Student: The target is mannose-6-phosphate isomerase: MKSGSLYKVGDNDQRPWGTWHVLDIGDSHVVKRIVVNPGERLSLQYHNHRSERWTAVSGHGIAEIDGTEHGLQVGHTVDIPLKATHRVSCTGDKPLVFIEIQYGELLDENDIIRLSDDYNRV

The starting nanobody, numbered sequentially like the target, is: EVQLVESGGGVVQPGGSLRLSCAASGFAIRDARLYWYRQAAGIERELIASIKEDGRTSYVDSVKGRFTISRDNSENTMYLQMNSLRAEDTGLYYCASMVLKPGRLYGSPNIYWGQGTLVTVSS

The predicted pose of the binder on its target:
């Protein structure tokens, strides 16, 4: 089930909107640092097997969760329930940085359904 | 040139009402997401209300039920109706717009800011 798609500590990627890095992994959690560059946003997406919590640690943004928009600035936290649609946008002049905690029994970067994407990765 | 210009700020007593306007020029708001932010003295600007292209709205808990964001696409203007005003509503109110580039189905939107309008709720 997890073959070829498992997270490992230190996994990272350069995406058109910014970067992500895996900081910690356990049996039922993954911790990522996510950086969204000024003027960029993540795809509108949901996950079938995980929920998430985001805590902003630098910069400013807007989180959209099931269509409801929430401001994000340092110390703000939002919860993303299982299968909730979500997207985050950086709204300031410096990168938005947040810590993402993933919860679930199947944590896989490929568990992503993109509904809208600035870079046509749907 | 893209511009957002707020108006309607002023001094009001607690329990009173004000209506803020945000007139846009240089783009059509009908394709934009529109936002009101508030900045109290010594605090970072915070998002308080949003309205999406399809008219769907969102509010922070502190203003829900008291403030109403709306848009008039034919006048290219967004509004914030503020009722039951409280002292903690005192601050500088900014409008903002997030707009996809013309002719694109996807791509990074631009965000634009107004200069702010002052609301003072005096006790």
């Amino acid at each position: 089930m997890k073959s070829g798609s498992l997270y490992k500590v230190g996994d990272n990627d350069q995406r058109p909107w910014g970067t992500w890095h895996v900081l910690d992994i356990g049996d039922s959690h993954v911790v990522k640092r996510i950086v969204v560059n000024p003027g960029e946003r993540l795809s509108l997406q949901y996950h079938n097997h995980r929920s998430e919590r985001w805590t902003a640690v630098s910069g400013h943004g807007i989180a959209e969760i099931d269509g409801t928009e929430h401001g994000l600035q340092v110390g703000h936290t939002v919860d993303i329930p299982l299968k909730a649609t979500h997207r985050v946008s950086c709204t300031g002049d410096k990168p938005l940085v947040f810590i993402e905690i993933q919860y679930g029994e199947l944590l896989d970067e490929n568990d992503i359904i993109r509904l809208s994407d600035d870079y046509n990765r749907v | 040139e893209v511009q957002l210009v707020e108006s309607g700020g002023g001094v009001v007593q607690p329990g009173g009402s004000l209506r803020l306007s945000c007139a846009a020029s240089g783009f059509a708001i009908r394709d934009a997401r529109l936002y009101w932010y508030r900045q109290a003295a010594g605090i970072e600007r915070e998002l308080i209300a949003s309205i999406k292209e399809d008219g769907r709205t969102s509010y922070v808990d502190s203003v829900k039920g008291r403030f109403t964001i709306s848009r008039d696409n034919s006048e290219n203007t967004m509004y914030l109706q503020m009722n039951s005003l409280r002292a903690e509503d005192t601050g500088l109110y900014y409008c903002a717009s997030m707009v996809l580039k013309p002719g694109r189905l996807y791509g990074s939107p631009n965000i634009y800011w107004g200069q702010g309008t002052l609301v003072t709720v005096s006790s």

Tutor: Every structure and outcome here is a computed prediction, with no laboratory measurement behind it.

Student: What does I111F do in the binder's CDR3?

Tutor: Ile111 rests against the target's Thr91. The edit is predicted to be advantageous, and this design becomes the incumbent, the base for further edits. Phe111 keeps that contact and also reaches the target's Ile62, so a larger, wholly nonpolar side chain probably covers this patch better.

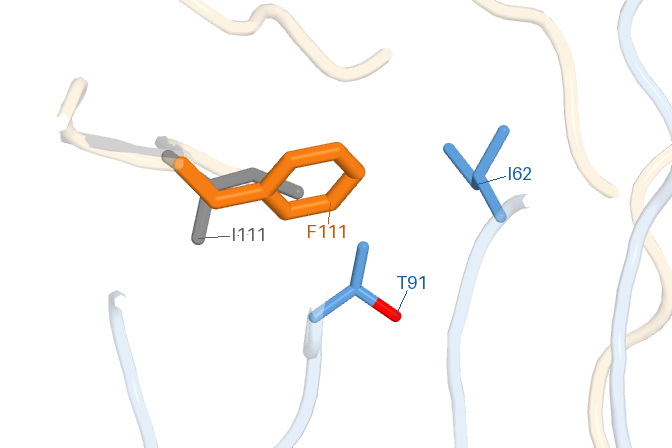
I111F beside target Ile62 and Thr91, with the old side chain gray, the new one orange and target residues blue. Each close-up shows one of several predicted models, with close polar atoms joined by dashes; a bond that most other predictions lack is treated as absent in the text.

Student: What about S50G, in CDR2?

Tutor: Ser50 lies against the target's Glu69 and hydrogen-bonds to it. The design comes out far behind in the prediction, and the binder can no longer be placed reliably. Glycine removes the hydroxyl and loosens the backbone, and either could explain the loss.

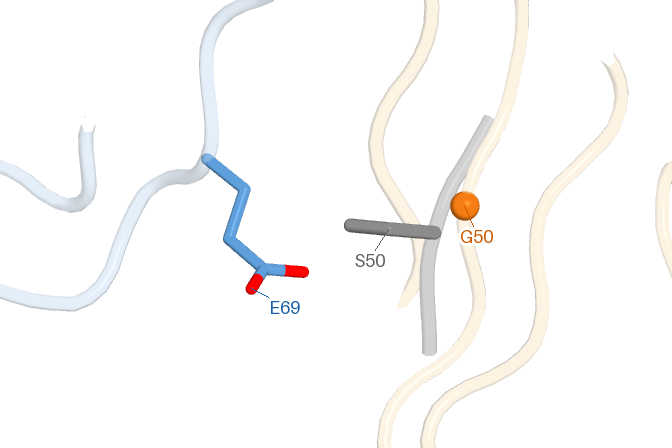
S50G with target Glu69.

Student: And Y35F, in CDR1?

Tutor: Tyr35 touches the target's Ile62 and Glu69, donating a hydrogen bond to the latter. The edit is predicted to be severely damaging, leaving no dependable binding arrangement. Phenylalanine keeps the ring and lacks only the hydroxyl, which suggests that the bond to the carboxylate matters greatly.

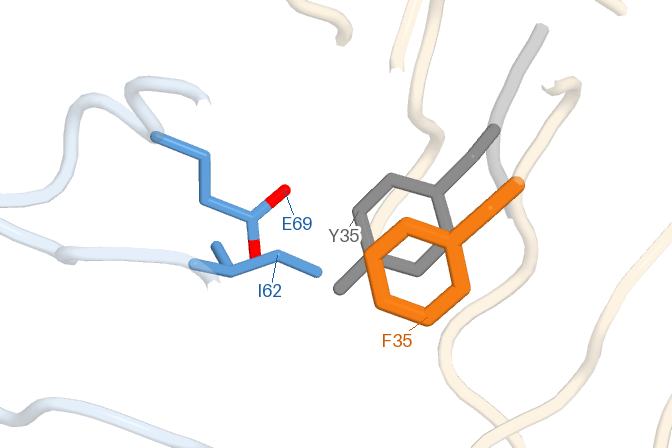
Y35F with target Ile62 and Glu69.

Student: How does K52I+D54S fare?

Tutor: In CDR2, Lys52 forms a salt bridge with the target's Glu64 and a hydrogen bond to its Gly67 backbone, while Asp54 has no lasting partner. The pair is expected to reduce affinity. Ile52 leans on target Glu69 instead, Ser54 stays unengaged, and binder Tyr106 gains contact with target Asp118. Losing the lysine's polar bonds is the likely cost, though this design cannot separate the edits.

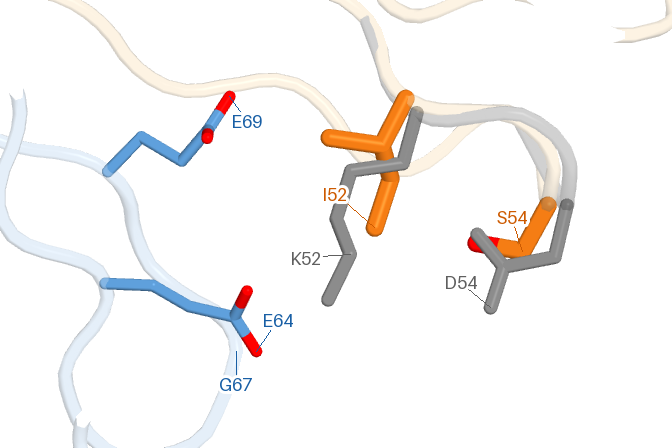
K52I+D54S with target Glu64, Gly67 and Glu69.

Student: What happens with Y35N+P109E?

Tutor: Tyr35 engages target Ile62 and Glu69, and Pro109 in CDR3 sits against target Arg41. The design is far inferior by the score, with too uncertain a structure to read contacts from. Asparagine is probably too short to stand in for tyrosine, but Glu109 may contribute too.

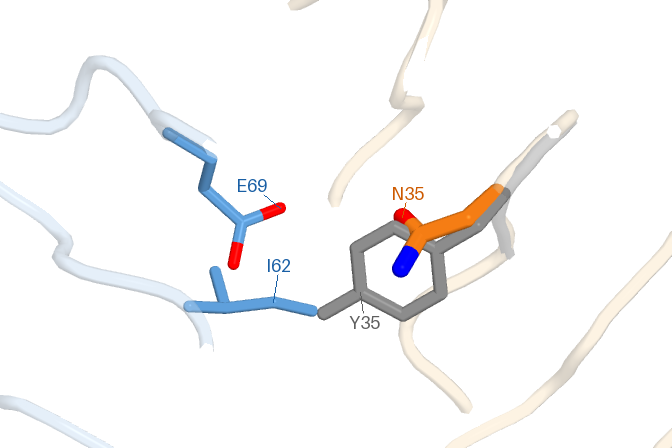
Y35N laid onto the incumbent's pose, with target Ile62 and Glu69.

Student: And R33H+F111Y?

Tutor: Arg33 in CDR1 makes salt bridges to target Glu64 and Glu69, while Phe111 covers target Ile62 and Thr91. Together the edits are predicted to impair binding sharply, and no trustworthy complex emerges. Histidine may fit poorly, or the added hydroxyl may be unwelcome on a largely nonpolar patch; neither edit can be blamed alone.

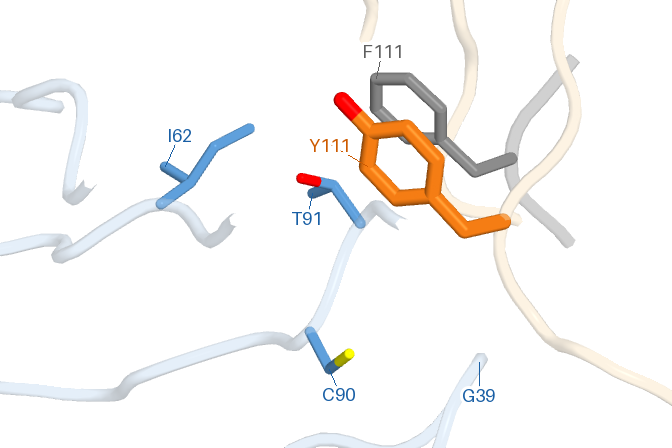
F111Y with target Gly39, Ile62, Cys90 and Thr91.

Student: What comes of Y35K+M98L?

Tutor: Tyr35 bonds to target Glu69, and Met98 in CDR3 only grazes target Arg41, Ile62 and Ser89. This design falls far behind the incumbent in the prediction, without a settled placement. Lysine could in principle pair with glutamate, but it may miss the ring's packing against Ile62. The share due to Leu98 is unknown.

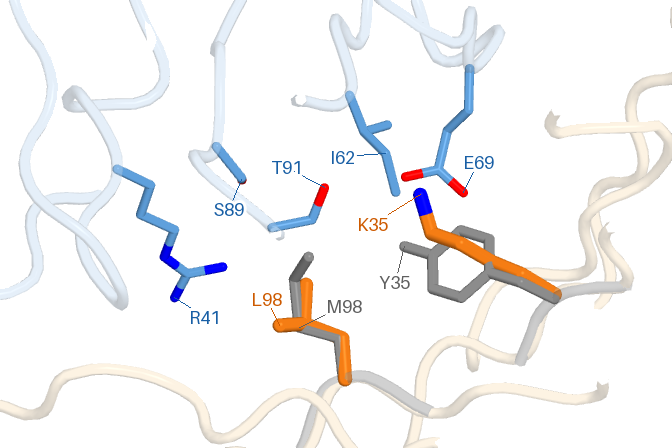
Y35K+M98L laid onto the incumbent's pose, with target Arg41, Ile62, Glu69, Ser89 and Thr91.

Student: What about L105P, in CDR3?

Tutor: Leu105 has no regular contact with the target. The edit is predicted to be tolerated, leaving things about level, so the incumbent stays. Pro105 finds no partner either, and binder Arg56 loses its contact with target Gly67. The loop apparently accommodates proline's restricted backbone here.

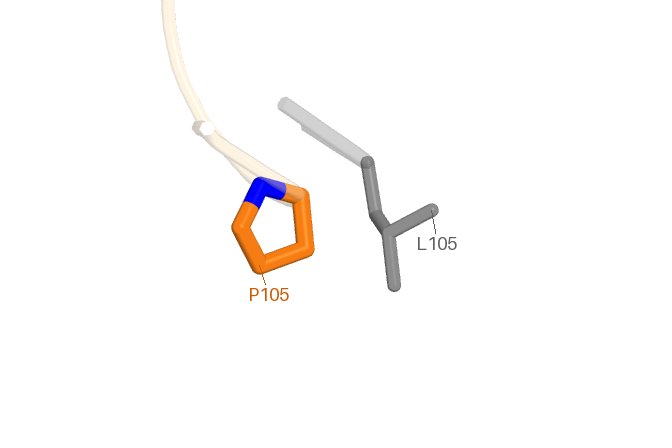
L105P, with no target residue near enough to draw.

Student: How does S108I do?

Tutor: Ser108 in CDR3 hydrogen-bonds to target Glu40. The edit is expected to reduce affinity. Ile108 holds no consistent contact, and binder Arg56 again leaves target Gly67. A nonpolar side chain cannot donate a hydrogen bond to a carboxylate, which plausibly explains the drop.

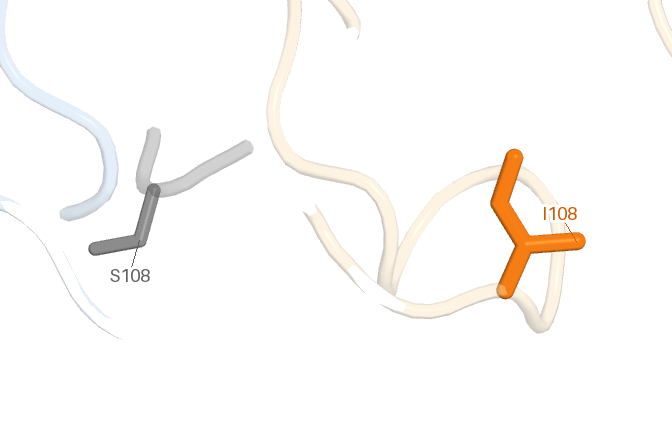
S108I, with the old binder laid onto the new pose and no target residue within drawing range.

Student: And K52L on its own?

Tutor: Lys52 bonds to target Glu64 and the backbone of target Gly67. The design is inferior by the score. Leu52 settles against target Glu69, as isoleucine does, and binder Arg56 loses touch with Gly67. This isolated edit suggests that nonpolar packing is a poor substitute for the lysine's charged tip beside these acidic residues.

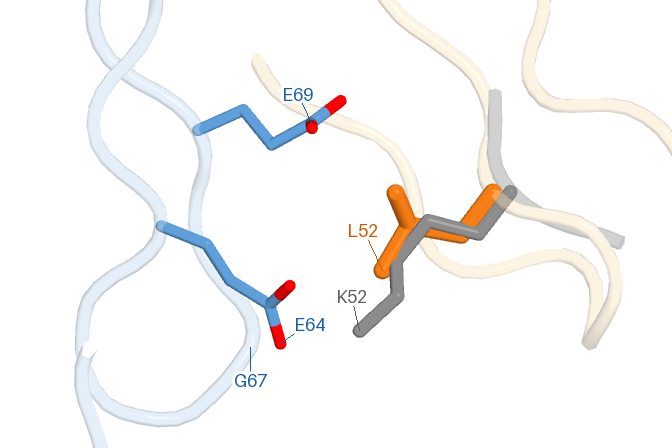
K52L with target Glu64, Gly67 and Glu69.

Student: What does Y35T+S108R give?

Tutor: Both old residues donate hydrogen bonds, Tyr35 to target Glu69 and Ser108 to target Glu40. The combination is predicted to be very damaging, and its binding geometry is unresolved. Threonine's hydroxyl probably cannot reach as far as tyrosine's, and arginine may be too bulky despite its complementary charge.

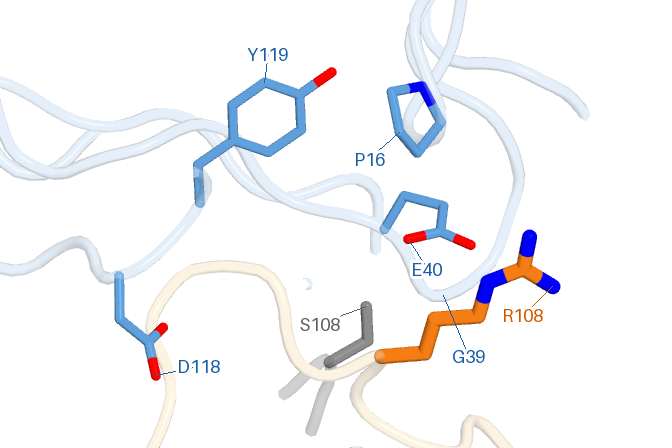
S108R with target Pro16, Gly39, Glu40, Asp118 and Tyr119.

Student: And Y35R+G107E?

Tutor: Tyr35 spans target Ile62 and Glu69, while Gly107 in CDR3 brushes target Arg41 and Asp118. Affinity is expected to fall steeply, and there is no credible pose to inspect. Arginine may not reproduce the tyrosine's fit, and glutamate could strain the loop or repel Asp118, but their effects cannot be told apart.

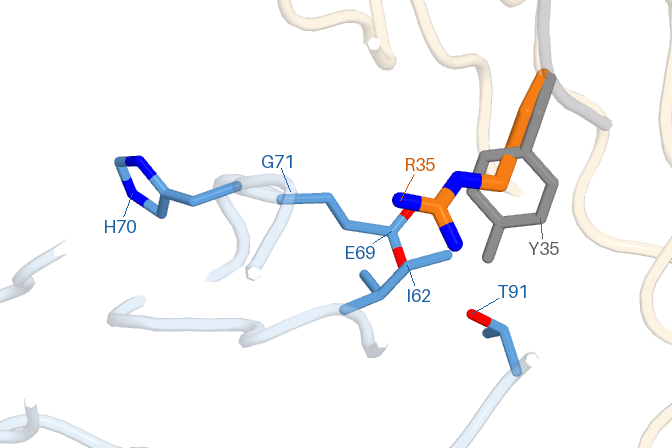
Y35R laid onto the incumbent's pose, with target Ile62, Glu69, His70, Gly71 and Thr91.

Student: How does F111Q compare?

Tutor: Phe111 lies across target Ile62 and Thr91. The design comes out behind in the prediction. Gln111 keeps neither contact, and binder Ser108 loses its hydrogen bond to target Glu40. The nonpolar ring seems both to suit this patch and to steady the neighboring stretch of CDR3.

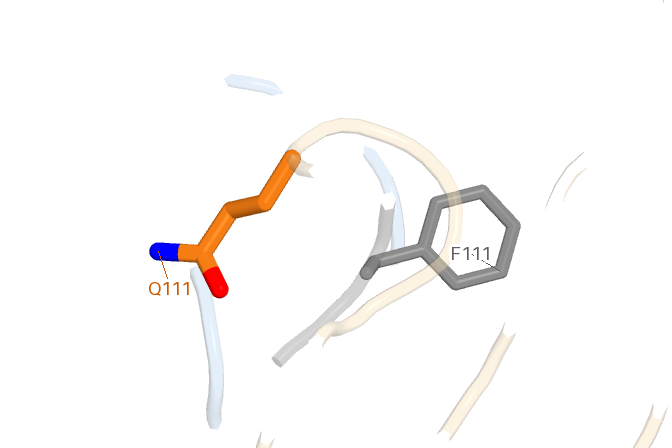
F111Q, with the old binder laid onto the new pose and no target residue close enough to show.

Student: What about K52N+M98I?

Tutor: Lys52 reaches target Glu64 and Gly67, and Met98 skims target Arg41, Ile62 and Ser89. The pair is predicted to impair binding greatly, with the binder's position left uncertain. The lost charge probably contributes. The fall exceeds that for K52L, so asparagine itself or the branched Ile98 may add a cost.

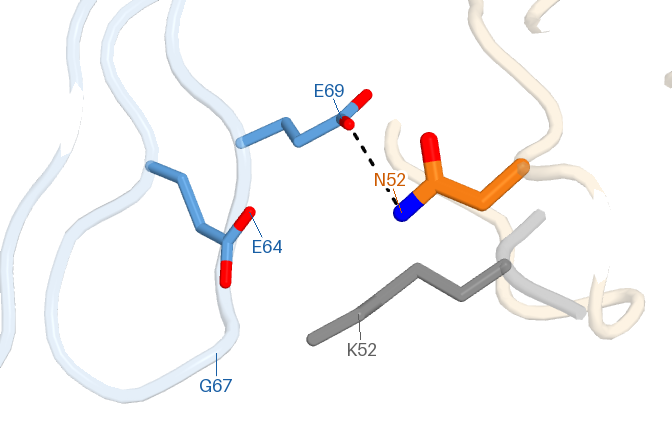
K52N with target Glu64, Gly67 and Glu69.

Student: And L100D, in CDR3?

Tutor: Leu100 makes only glancing contact with target Arg41. The edit is predicted to be damaging. Asp100 gains a salt bridge to Arg41 but also sits near the target's negatively charged Asp118, and binder Arg56 parts from target Gly67. Repulsion, along with the cost of stripping water from a charge, may outweigh the new bridge.

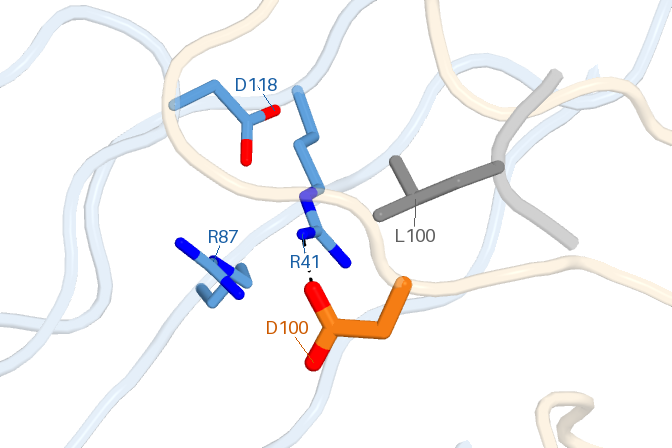
L100D with target Arg41, Arg87 and Asp118, the old binder laid onto the new pose.

Student: What happens with R33N+P109I?

Tutor: Arg33 pairs with target Glu64 and Glu69, and Pro109 rests on target Arg41. This design is expected to enhance affinity and becomes the incumbent. Asn33 scarcely reaches Glu69, while Ile109 packs against target Gly39 and Arg41 and makes a backbone-to-backbone hydrogen bond with Gly39. Binder Lys52 gains contact with Glu69, and both it and binder Arg56 let go of target Gly67.

Unlike proline, isoleucine has a backbone NH to donate, which could explain the gain, although neither edit is tested alone. The salt bridges of Arg33 appear dispensable in this setting.

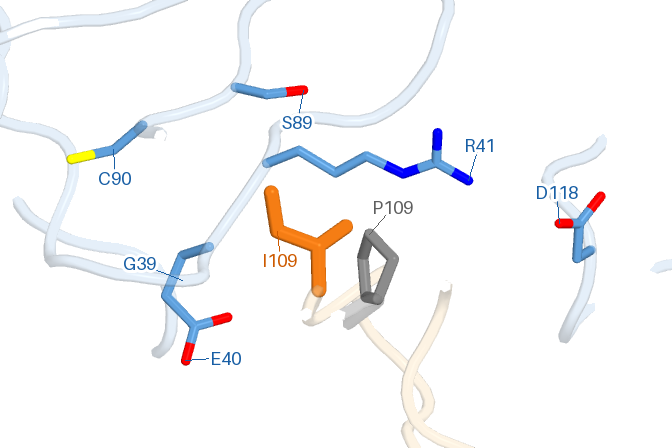
P109I with target Gly39, Glu40, Arg41, Ser89, Cys90 and Asp118.

Student: How does I29V+L105P fare?

Tutor: Ile29 in CDR1 has no stable target contact, and Leu105 now just brushes target Tyr119. The design is about even by the score, so the incumbent stays. Neither Val29 nor Pro105 engages the target steadily, which probably explains why so little changes.

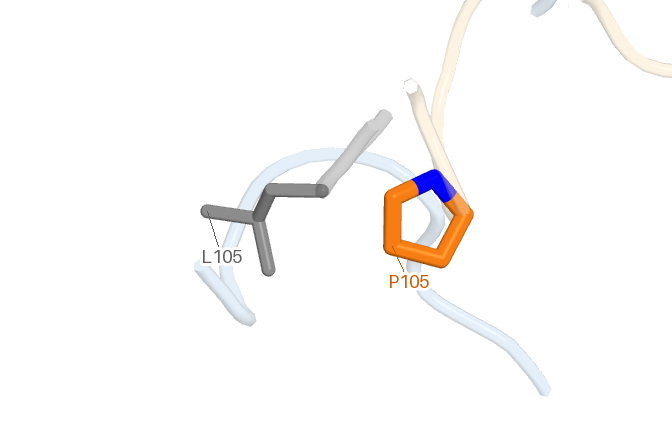
L105P, with the old binder laid onto the new pose and no target residue near enough to appear.

Student: Which design ranks highest overall?

Tutor: The one carrying R33N+P109I+F111, that is, the I111F design with the later pair added. It comes out far ahead of the start in the prediction, with a confidently modelled interface. Its sequence is: EVQLVESGGGVVQPGGSLRLSCAASGFAIRDANLYWYRQAAGIERELIASIKEDGRTSYVDSVKGRFTISRDNSENTMYLQMNSLRAEDTGLYYCASMVLKPGRLYGSINFYWGQGTLVTVSS

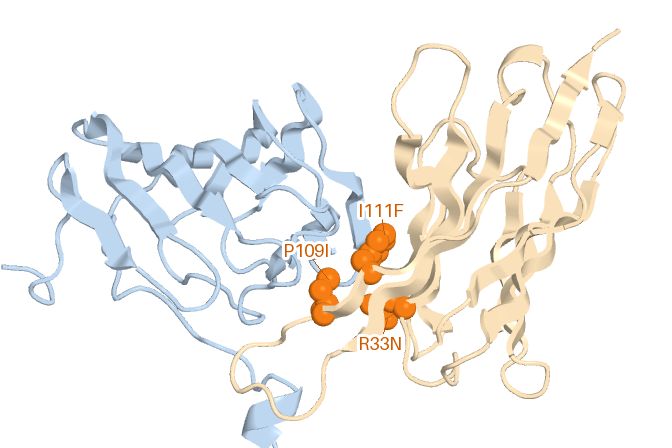
The whole final complex, with the target pale blue, the binder pale orange and side chains that differ from the start as orange spheres.

Student: What does this target want from a binder?

Tutor: The predictions favor polar partners for the target's acidic strand: hydroxyls on binder Tyr35 and Ser50 for Glu69, and a positive Lys52 for Glu64. In CDR3 they favor a nonpolar ring at 111 over target Ile62 and Thr91, and a small hydrogen-bond donor at 108 for target Glu40. Ile109, whose backbone bonds to target Gly39, is favored in company with Asn33.

Other modelled contacts surround these, though their individual worth is untested. Binder Glu44, Leu47 and Ser58 meet target His60, Gly71 and Glu69, respectively. Binder Met98, Leu100 and Tyr106 rest on target Ser89, Asp118 and Pro16, while binder Lys101 and Arg104 engage target Tyr119, with Arg104 also bridging to Glu40.

The predictions argue against replacing Tyr35, even with phenylalanine, and against glycine at 50, nonpolar side chains at 52 or 108, glutamine at 111, or a negative charge at 100 beside the target's Asp118. Positions 29 and 105 appear permissive, but the edits tried there bring no predicted gain.